# A nanobody against UPF0102 protein SAMN02745752_00270

## The starting design

The starting design was a 126-residue nanobody directed at the UPF0102 protein SAMN02745752_00270. All structures were predicted, and effects on binding were judged from a computational model's score for the interface, not measured.

Target sequence: MKDQGKISRQIIGQQAEAVACSYLLNHGLQLVEKNFRCRMGEIDLIMRDGQQLVFVEVRFRSSSAYGGAAASINHNKQLKLQRAAAFYLGRLNTQPACRFDAVTLSPDSSGNPLCDNWIKNAF

Starting nanobody: DVQLVESGGGLVQAGGSLRLSCAASGFTYRIIISYWGRQAPGKGREWVSGIFNDGSDTAYASSVKGRFTISRDNAKNTLYLQMNNLKPEDTALYYCVKFELVRNPVTGAYTFIMYWGQGTQVTVSS

Structure prediction before any mutation:
Amino acid sequence: MKDQGKISRQIIGQQAEAVACSYLLNHGLQLVEKNFRCRMGEIDLIMRDGQQLVFVEVRFRSSSAYGGAAASINHNKQLKLQRAAAFYLGRLNTQPACRFDAVTLSPDSSGNPLCDNWIKNAF
Amino acid sequence: DVQLVESGGGLVQAGGSLRLSCAASGFTYRIIISYWGRQAPGKGREWVSGIFNDGSDTAYASSVKGRFTISRDNAKNTLYLQMNNLKPEDTALYYCVKFELVRNPVTGAYTFIMYWGQGTQVTVSS
């Protein structure tokens, strides 16, 4: 009998981003763009909260990790996100207010991503 | 007060060269990235080139790659754009943009503040 509880990391990653996006939409944010990429880095989700642009980092916590995987967006990841956001903003005709949020997810009993936390102004 | 002052524009014949400067002053926090943009008459803004504040990486629009070089001098707090082999279609108002990463003292969160220069005119005659 095959392993029903095991989901590939690629599928989980795609599901986690989709779940995070749906979660944020259900909380009143509007989607602007997914998976923005440039030479400086990448942004998982770009959302709008009223007039404010929200750059979102999506983190899926491994079920084997206690506290450590969910505890931080490390300095290097923060810099890459900030660089990508600055690059995105520089190509706009406007100067909107912005912020950086994080959405953390972990597997439920079936291994599907479930939002744990939405951290506004995470960094 | 924050100031961005572009200079080095002017009239130049096709095939010629110009070097633009953007002098920055009054920033309190860390600048993350700087770039050059341009706006031709009757056209929208076009991103031209960008550079991280530490100089670690550069990027260019395809229309200028190989002809333009972005650089900076940290000691002078100045951003440069060396423009070689200029073409009439490079005629535009060239402006610099800088992003300051600012910490909100109440919430502790970071945001970008974007500053624009007034620009310097580059006109390339045929």
């Amino acid at each position: 009998m095959k392993d029903q509880g095991k989901i590939s990391r690629q599928i989980i990653g795609q599901q986690a981003e989709a779940v995070a996006c749906s979660y944020l939409l259900n909380h009143g944010l509007q989607l602007v763009e997914k998976n923005f990429r440039c030479r400086m880095g990448e942004i998982d989700l770009i959302m709008r909260d009223g007039q404010q642009l929200v750059f979102v980092e999506v983190r899926f916590r491994s079920s084997s990790a206690y506290g450590g995987a969910a505890a931080s967006i490390n300095h290097n990841k923060q810099l890459k996100l900030q660089r990508a956001a600055a690059f995105y903003l520089g190509r706009l005709n406007t100067q909107p207010a912005c912020r950086f949020d994080a959405v953390t997810l972990s597997p439920d009993s079936s291994g599907n991503p479930l939002c744990d936390n939405w951290i506004k102004n995470a960094f | 007060d924050v100031q961005l002052v572009e200079s080095g524009g002017g009239l130049v014949q096709a095939g010629g060269s110009l070097r633009l400067s953007c002098a920055a002053s009054g920033f309190t926090y860390r600048i993350i990235i700087s770039y050059w943009g341009r706006q031709a008459p009757g056209k929208g803004r076009e991103w031209v080139s960008g550079i991280f504040n530490d100089g670690s990486d550069t990027a260019y629009a395809s229309s200028v790659k190989g002809r333009f070089t972005i650089s900076r001098d940290n000691a002078k707090n100045t951003l440069y754009l060396q423009m070689n082999n200029l073409k009439p279609e490079d005629t535009a108002l060239y402006y610099c943009v800088k992003f300051e990463l600012v910490r909100n003292p109440v919430t502790g969160a970071y945001t970008f503040i974007m500053y624009w220069g007034q620009g310097t005119q580059v006109t390339v005659s045929s």

Residues are numbered sequentially along each chain, not by an antibody scheme.

The nanobody lay across a helical stretch of the target, from Q82 to R91. CDR1 covered target R83, A86 and G90, while framework W47 rested against target F87 and R91. In CDR2, D54 formed a salt bridge with target R83, and the backbone of T58 hydrogen-bonded to target R39. CDR3 reached from the helix to target C98, F100, N121 and F123.

## CDR1 and CDR3, from the helix to the target's C-terminus

Step 1 combined I33Y and Y110W. The nanobody's I33 had touched target M40 and A86, and Y110 had leaned on target F123. The modelled interface improved greatly, and this became the running best. Y33 now met target A86 and F87, while W110 kept F123 and added a hydrogen bond between their backbones. Nanobody D57 and A59 gained target M40 and F87, respectively, though Y35 lost its hydrogen bond to target G90. Larger aromatic surfaces plausibly suited the two target phenylalanines, but neither mutation was tested alone.

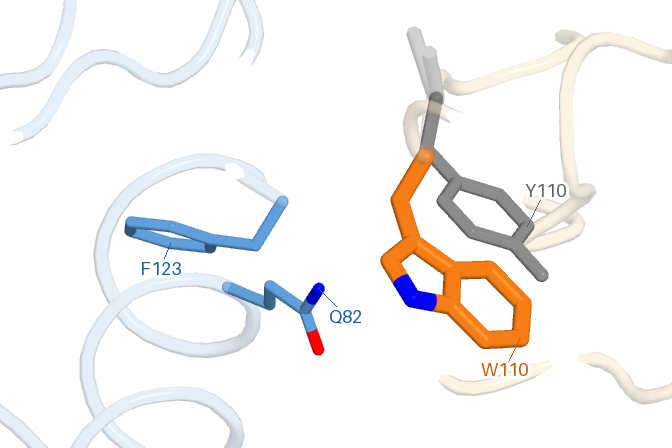
Y110W beside target Q82 and F123, with the old side chain in gray, the new one in orange and target residues in blue. Here and below, any dashes link polar atoms that lie close in one sampled model; the text follows the consensus of the predictions, so the two can differ.

## CDR2 beside M40, and the helix face

Step 2 made the single mutation F52L in CDR2, where the phenylalanine had contacted target M40, R83 and F87. The variant was expected to be a much weaker binder and was set aside. L52 kept M40 and R83 but not F87, and nanobody D57 lost target M40. A short, branched side chain may have filled this space poorly in this setting, although the contacts hardly explain so large a drop.

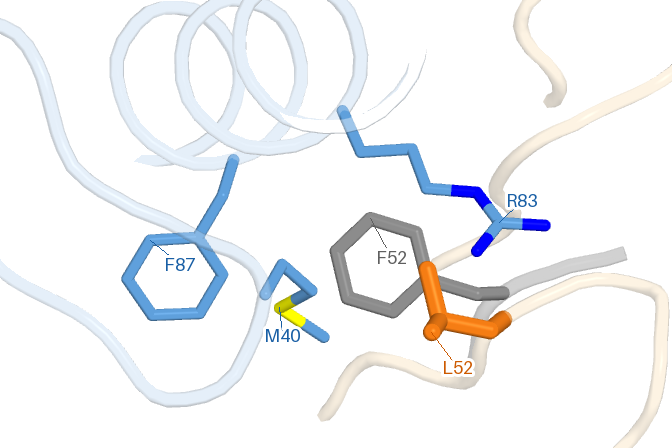
F52L with target M40, R83 and F87.

Step 3 paired F52M, at the same site, with F99M in CDR3, where the ring had covered target A86, L89 and G90. This design was superior by the score, and both methionines were carried forward. M52 touched target M40 and R83, and M99 touched target A86 and L89. Since M52 also gave up F87, losing that contact was not necessarily costly. Flexible, unbranched side chains may have fitted the helix more easily, but the gain cannot be assigned to either one.

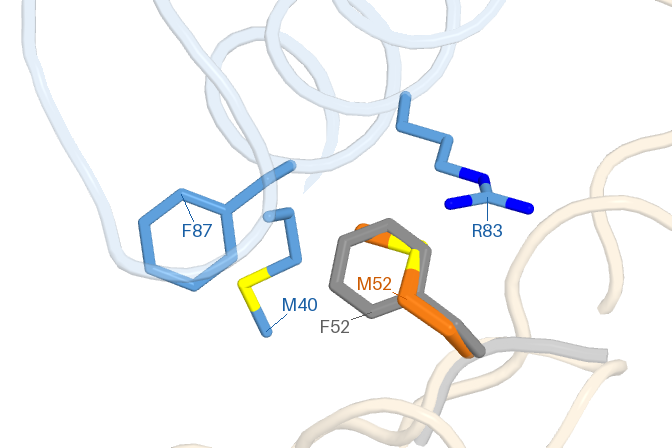
F52M with target M40, R83 and F87.

## The CDR1 and CDR3 contact patches

Step 4 tried Y33H and W110Y. Y33 had sat against target A86 and F87, and W110 against target F100 and F123. The pair came out far behind in the prediction and was dropped. The model could not place the nanobody reliably, so there were no new contacts to interpret. Both mutations shrank an aromatic side chain, which probably left hydrophobic surface less well covered.

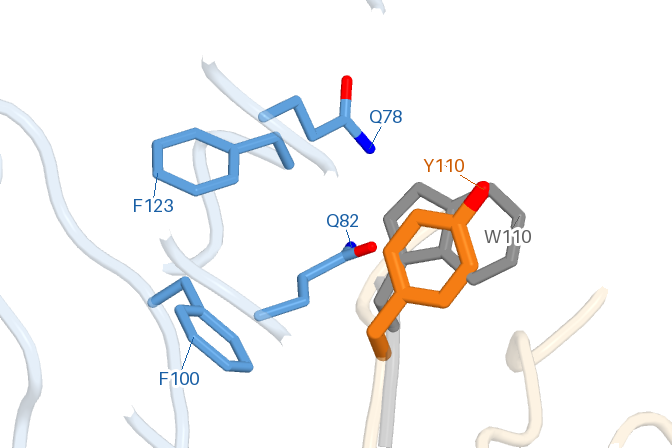
W110Y with target Q78, Q82, F100 and F123.

Step 5 introduced I32L and Y35G in CDR1, where I32 had touched target Q82 and R83, and Y35 target G90. The combination was expected to hurt and was not kept. L32 exchanged R83 for A86, while G35 made no lasting contact. Elsewhere, nanobody W47 lost target F87 and W110 lost target F100. Glycine may have loosened the support for neighbouring residues, though the leucine could also have been responsible.

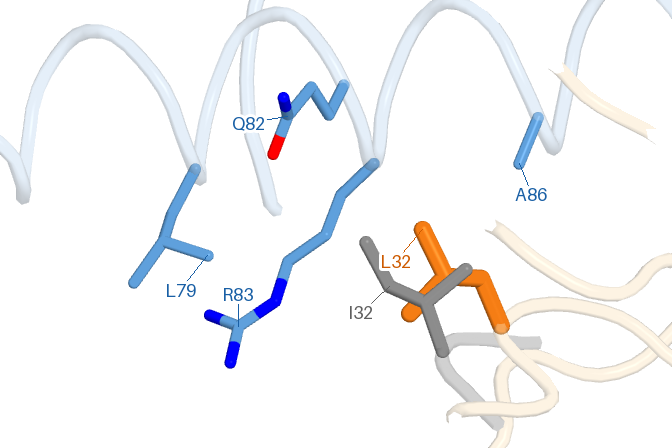
I32L with target L79, Q82, R83 and A86.

Step 6 replaced the same aromatics as step 4, this time with Y33L and W110P, at the target's A86/F87 and F100/F123 patches. The modelled interface deteriorated sharply, leaving the running best unchanged. The nanobody shifted on the target. L33 touched M40 and A86 instead of reaching F87, while P110 still met F100 and F123. Proline offers far less surface than tryptophan and no backbone NH, so keeping the same neighbours probably did not mean keeping the same fit.

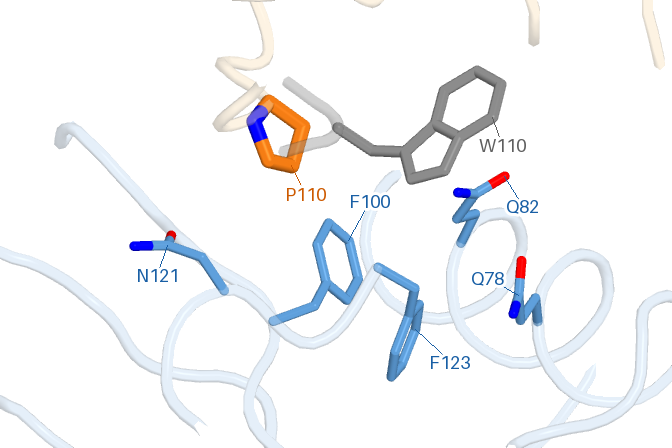
W110P with target Q78, Q82, F100, N121 and F123.

## CDR3 between the helix and the strand

Step 7 changed only F112, to proline (F112P). The phenylalanine had lain among target A85, A86, L89, C98 and F100. The variant came out ahead in the prediction and became the running best. P112 sat against target L89, Q95 and P96. Meanwhile nanobody W110 gained target Q82 and a backbone-to-backbone hydrogen bond with C98, and the backbone of nanobody T107 bonded to target N121. Proline probably set the loop's shape while freeing room for W110 to settle against the strand.

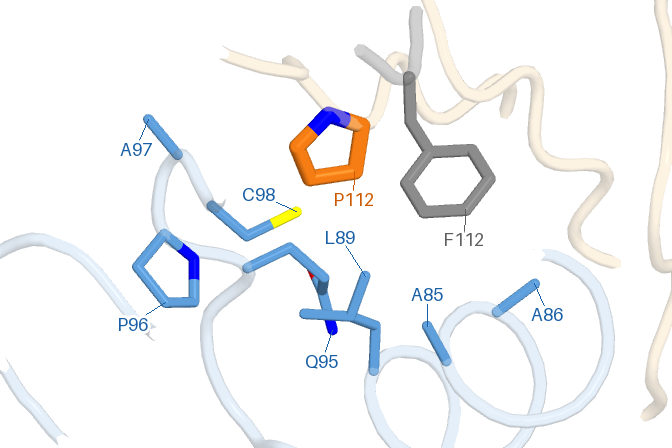
F112P with target A85, A86, L89, Q95, P96, A97 and C98.

Step 8 combined L101F and N104D in CDR3. L101 had only grazed target Q82, L89 and C98, and N104 had no consistent partner. The result was inferior by the score and was discarded. F101 reached target Q82, A86 and F100, while D104 stayed clear of the target. Nanobody W110 lost Q82 and C98, including the backbone bond to C98, suggesting that the new ring competed with it for space.

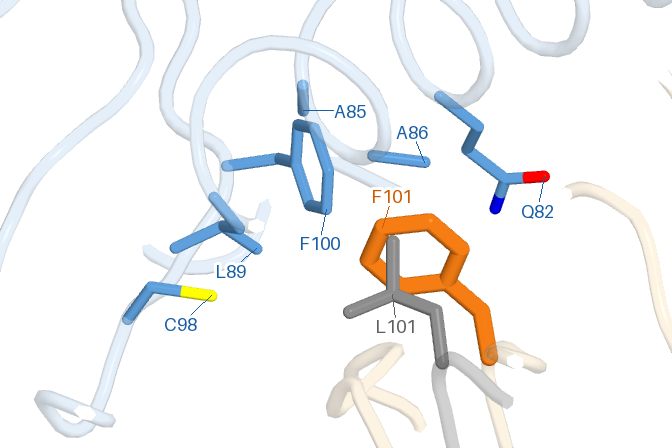
L101F with target Q82, A85, A86, L89, C98 and F100.

Step 9 joined L101F to A109L. Like the leucine, A109 had made only marginal contact, in its case with target Q52, C98 and N121. This variant was expected to be a weaker binder and was not adopted. F101 lay against target A85, L89, C98 and F100, and L109 against target Q52 and R99. However, nanobody T107 lost its bond to target N121, and I32 lost target Q82. The added bulk may have nudged the loop out of position.

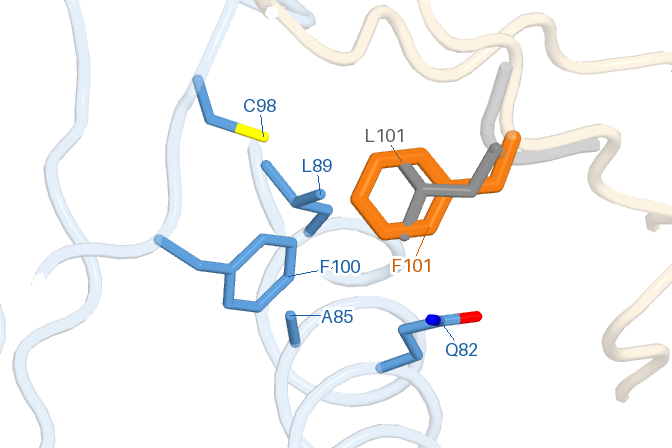
L101F with target Q82, A85, L89, C98 and F100.

Step 10 tested M99W and W110D. Nanobody M99 had covered target A86 and L89. W110 had contacted target Q82, C98, F100 and F123, with hydrogen bonds to the backbones of C98 and F123. The design fell far behind in the prediction and was rejected. No trustworthy binding arrangement emerged. Aspartate would put a charge into a largely nonpolar site, and tryptophan might crowd the helix, so either could have contributed.

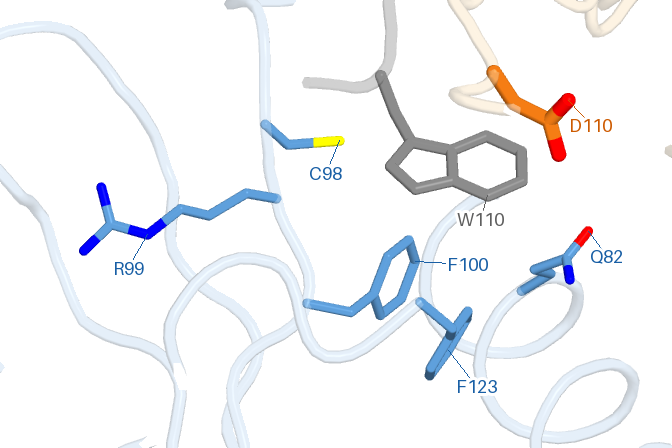
W110D, with the variant laid onto the earlier design's pose, beside target Q82, C98, R99, F100 and F123.

Step 11 put G55T in CDR2 alongside L101F. G55 had made no regular target contact, and L101 only its light ones with target Q82, L89 and C98. The modelled interface deteriorated, so the running best stood. T55 touched target R83, and F101 spread across the helix to C98 and F100, but W110 again lost target Q82 and C98. L101F had now fared worse with three different partners, which implicates the bulky ring without isolating it.

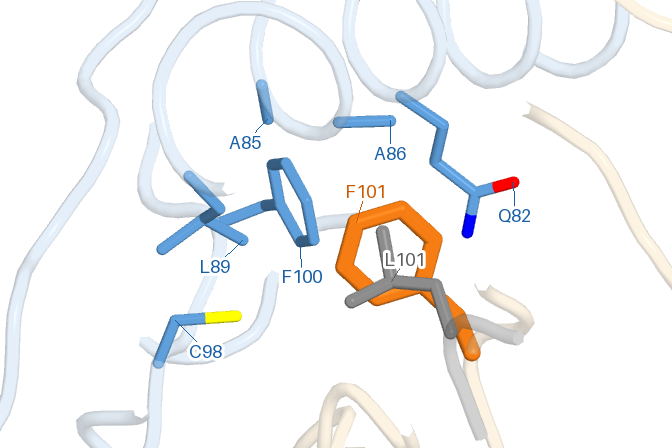
L101F with target Q82, A85, A86, L89, C98 and F100.

## CDR3 near the Q95 loop

Step 12 made P112V alone, replacing the proline that rested on target L89, Q95 and P96. The mutation was expected to hurt badly and was not retained. The model no longer settled on a dependable pose. Valine is similar in size and also nonpolar, so proline's advantage probably lay in its backbone geometry. Phenylalanine had supported a pose earlier, perhaps through a reach toward the strand that valine lacks.

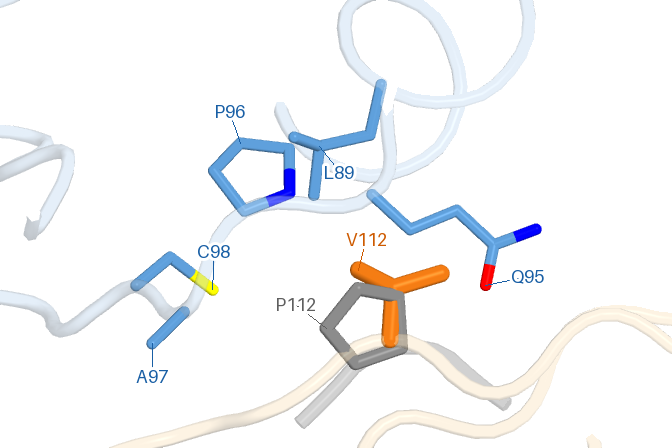
P112V with target L89, Q95, P96, A97 and C98.

Step 13 coupled A109L with M114K. A109 had brushed target Q52, C98 and N121, and M114 had touched target Q95. The variant was inferior by the score and went no further. K114 kept Q95 and hydrogen-bonded to the backbone of target L92, and the P112 backbone bonded to Q95. L109 again met target Q52 and R99 and, as in step 9, the T107 bond to target N121 disappeared. The new polar contacts apparently did not offset a disturbance of the loop.

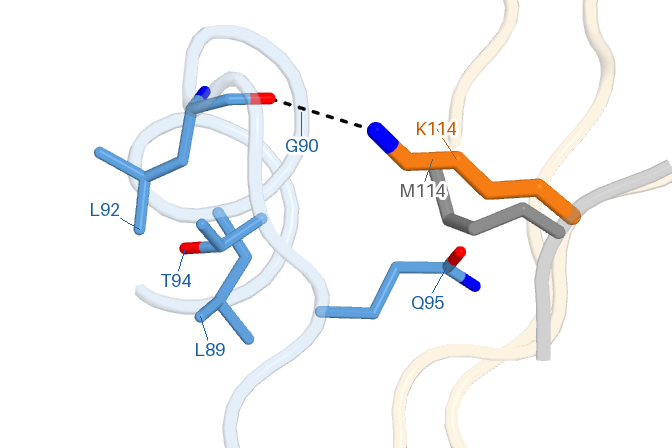
M114K with target L89, G90, L92, T94 and Q95.

## Across the helix face

Step 14 brought together Y35V and L101I. Y35 had rested on target G90, while L101 had skimmed target Q82, L89 and C98. This nanobody was expected to bind much more weakly and was set aside. V35 had no stable target contact, and I101 moved toward target A85 and A86. Nanobody I32 lost target Q82, and T107 lost its bond to target N121. Branching next to the backbone may have suited one or both sites poorly, though these changes leave the size of the drop unexplained.

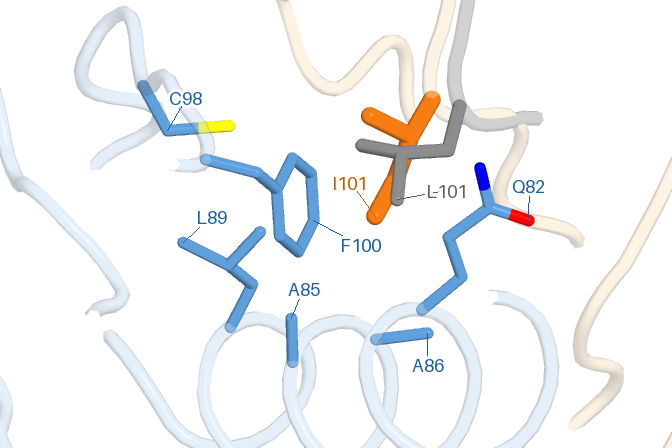
L101I with target Q82, A85, A86, L89, C98 and F100.

Step 15 applied Y35S and M52L, where Y35 had covered target G90 and M52 target M40 and R83. The prediction was essentially unchanged, and the running best was kept. S35 did not engage the target, but nanobody Y33 took over G90. L52 touched target R83 and F87, and nanobody D57 left target M40 for C38 and a hydrogen bond to the R39 backbone. These rearrangements may have compensated for the losses. Y35 was therefore not indispensable, and leucine's cost at position 52 apparently depended on its surroundings.

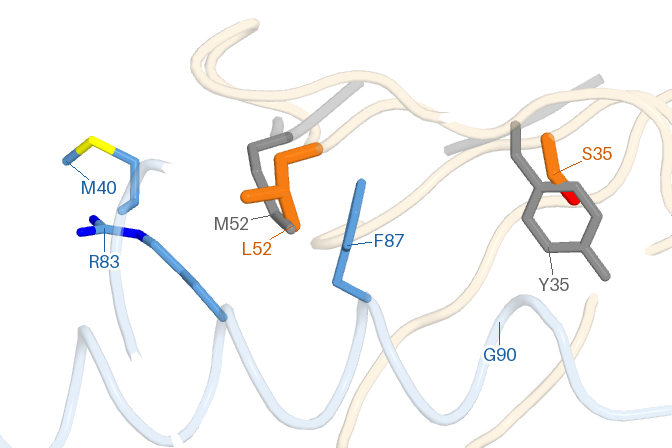
M52L and Y35S with target M40, R83, F87 and G90.

## What the target favors

The best design overall came from step 7 and carried I33Y, F52M, F99M, Y110W and F112P. It was far superior to the start by the score, and its interface was predicted with confidence.

Final nanobody: DVQLVESGGGLVQAGGSLRLSCAASGFTYRIIYSYWGRQAPGKGREWVSGIMNDGSDTAYASSVKGRFTISRDNAKNTLYLQMNNLKPEDTALYYCVKMELVRNPVTGAWTPIMYWGQGTQVTVSS

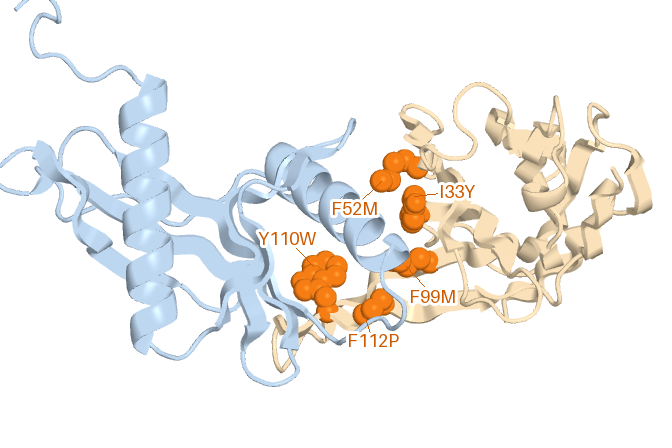
The whole final complex, with the target in pale blue, the nanobody in pale orange and side chains that differ from the start as orange spheres.

The predictions favor a large aromatic at nanobody position 110, where tryptophan covered target F100 and F123 and lay along C98, and tyrosine at 33 against target A86 and F87. Every attempt to replace W110 did far worse, though always alongside another mutation. The cleanest evidence supports proline at 112, beside target L89, Q95 and P96. Methionines at 52 and 99 were favored as a pair, covering target M40 and R83, and A86 and L89, respectively. The nanobody's D54 salt bridge to target R83, T58 backbone bond to R39 and W47 contact with the helix persisted in the final design but were never tested by mutation.

The predictions argue against valine at 112, smaller or charged residues at 110, phenylalanine or isoleucine at 101, and extra bulk at 109. Leucine at 52 and small residues at 35 were unreliable. Added contacts did not help in the model when they came at the expense of CDR3's hold on target C98 or N121.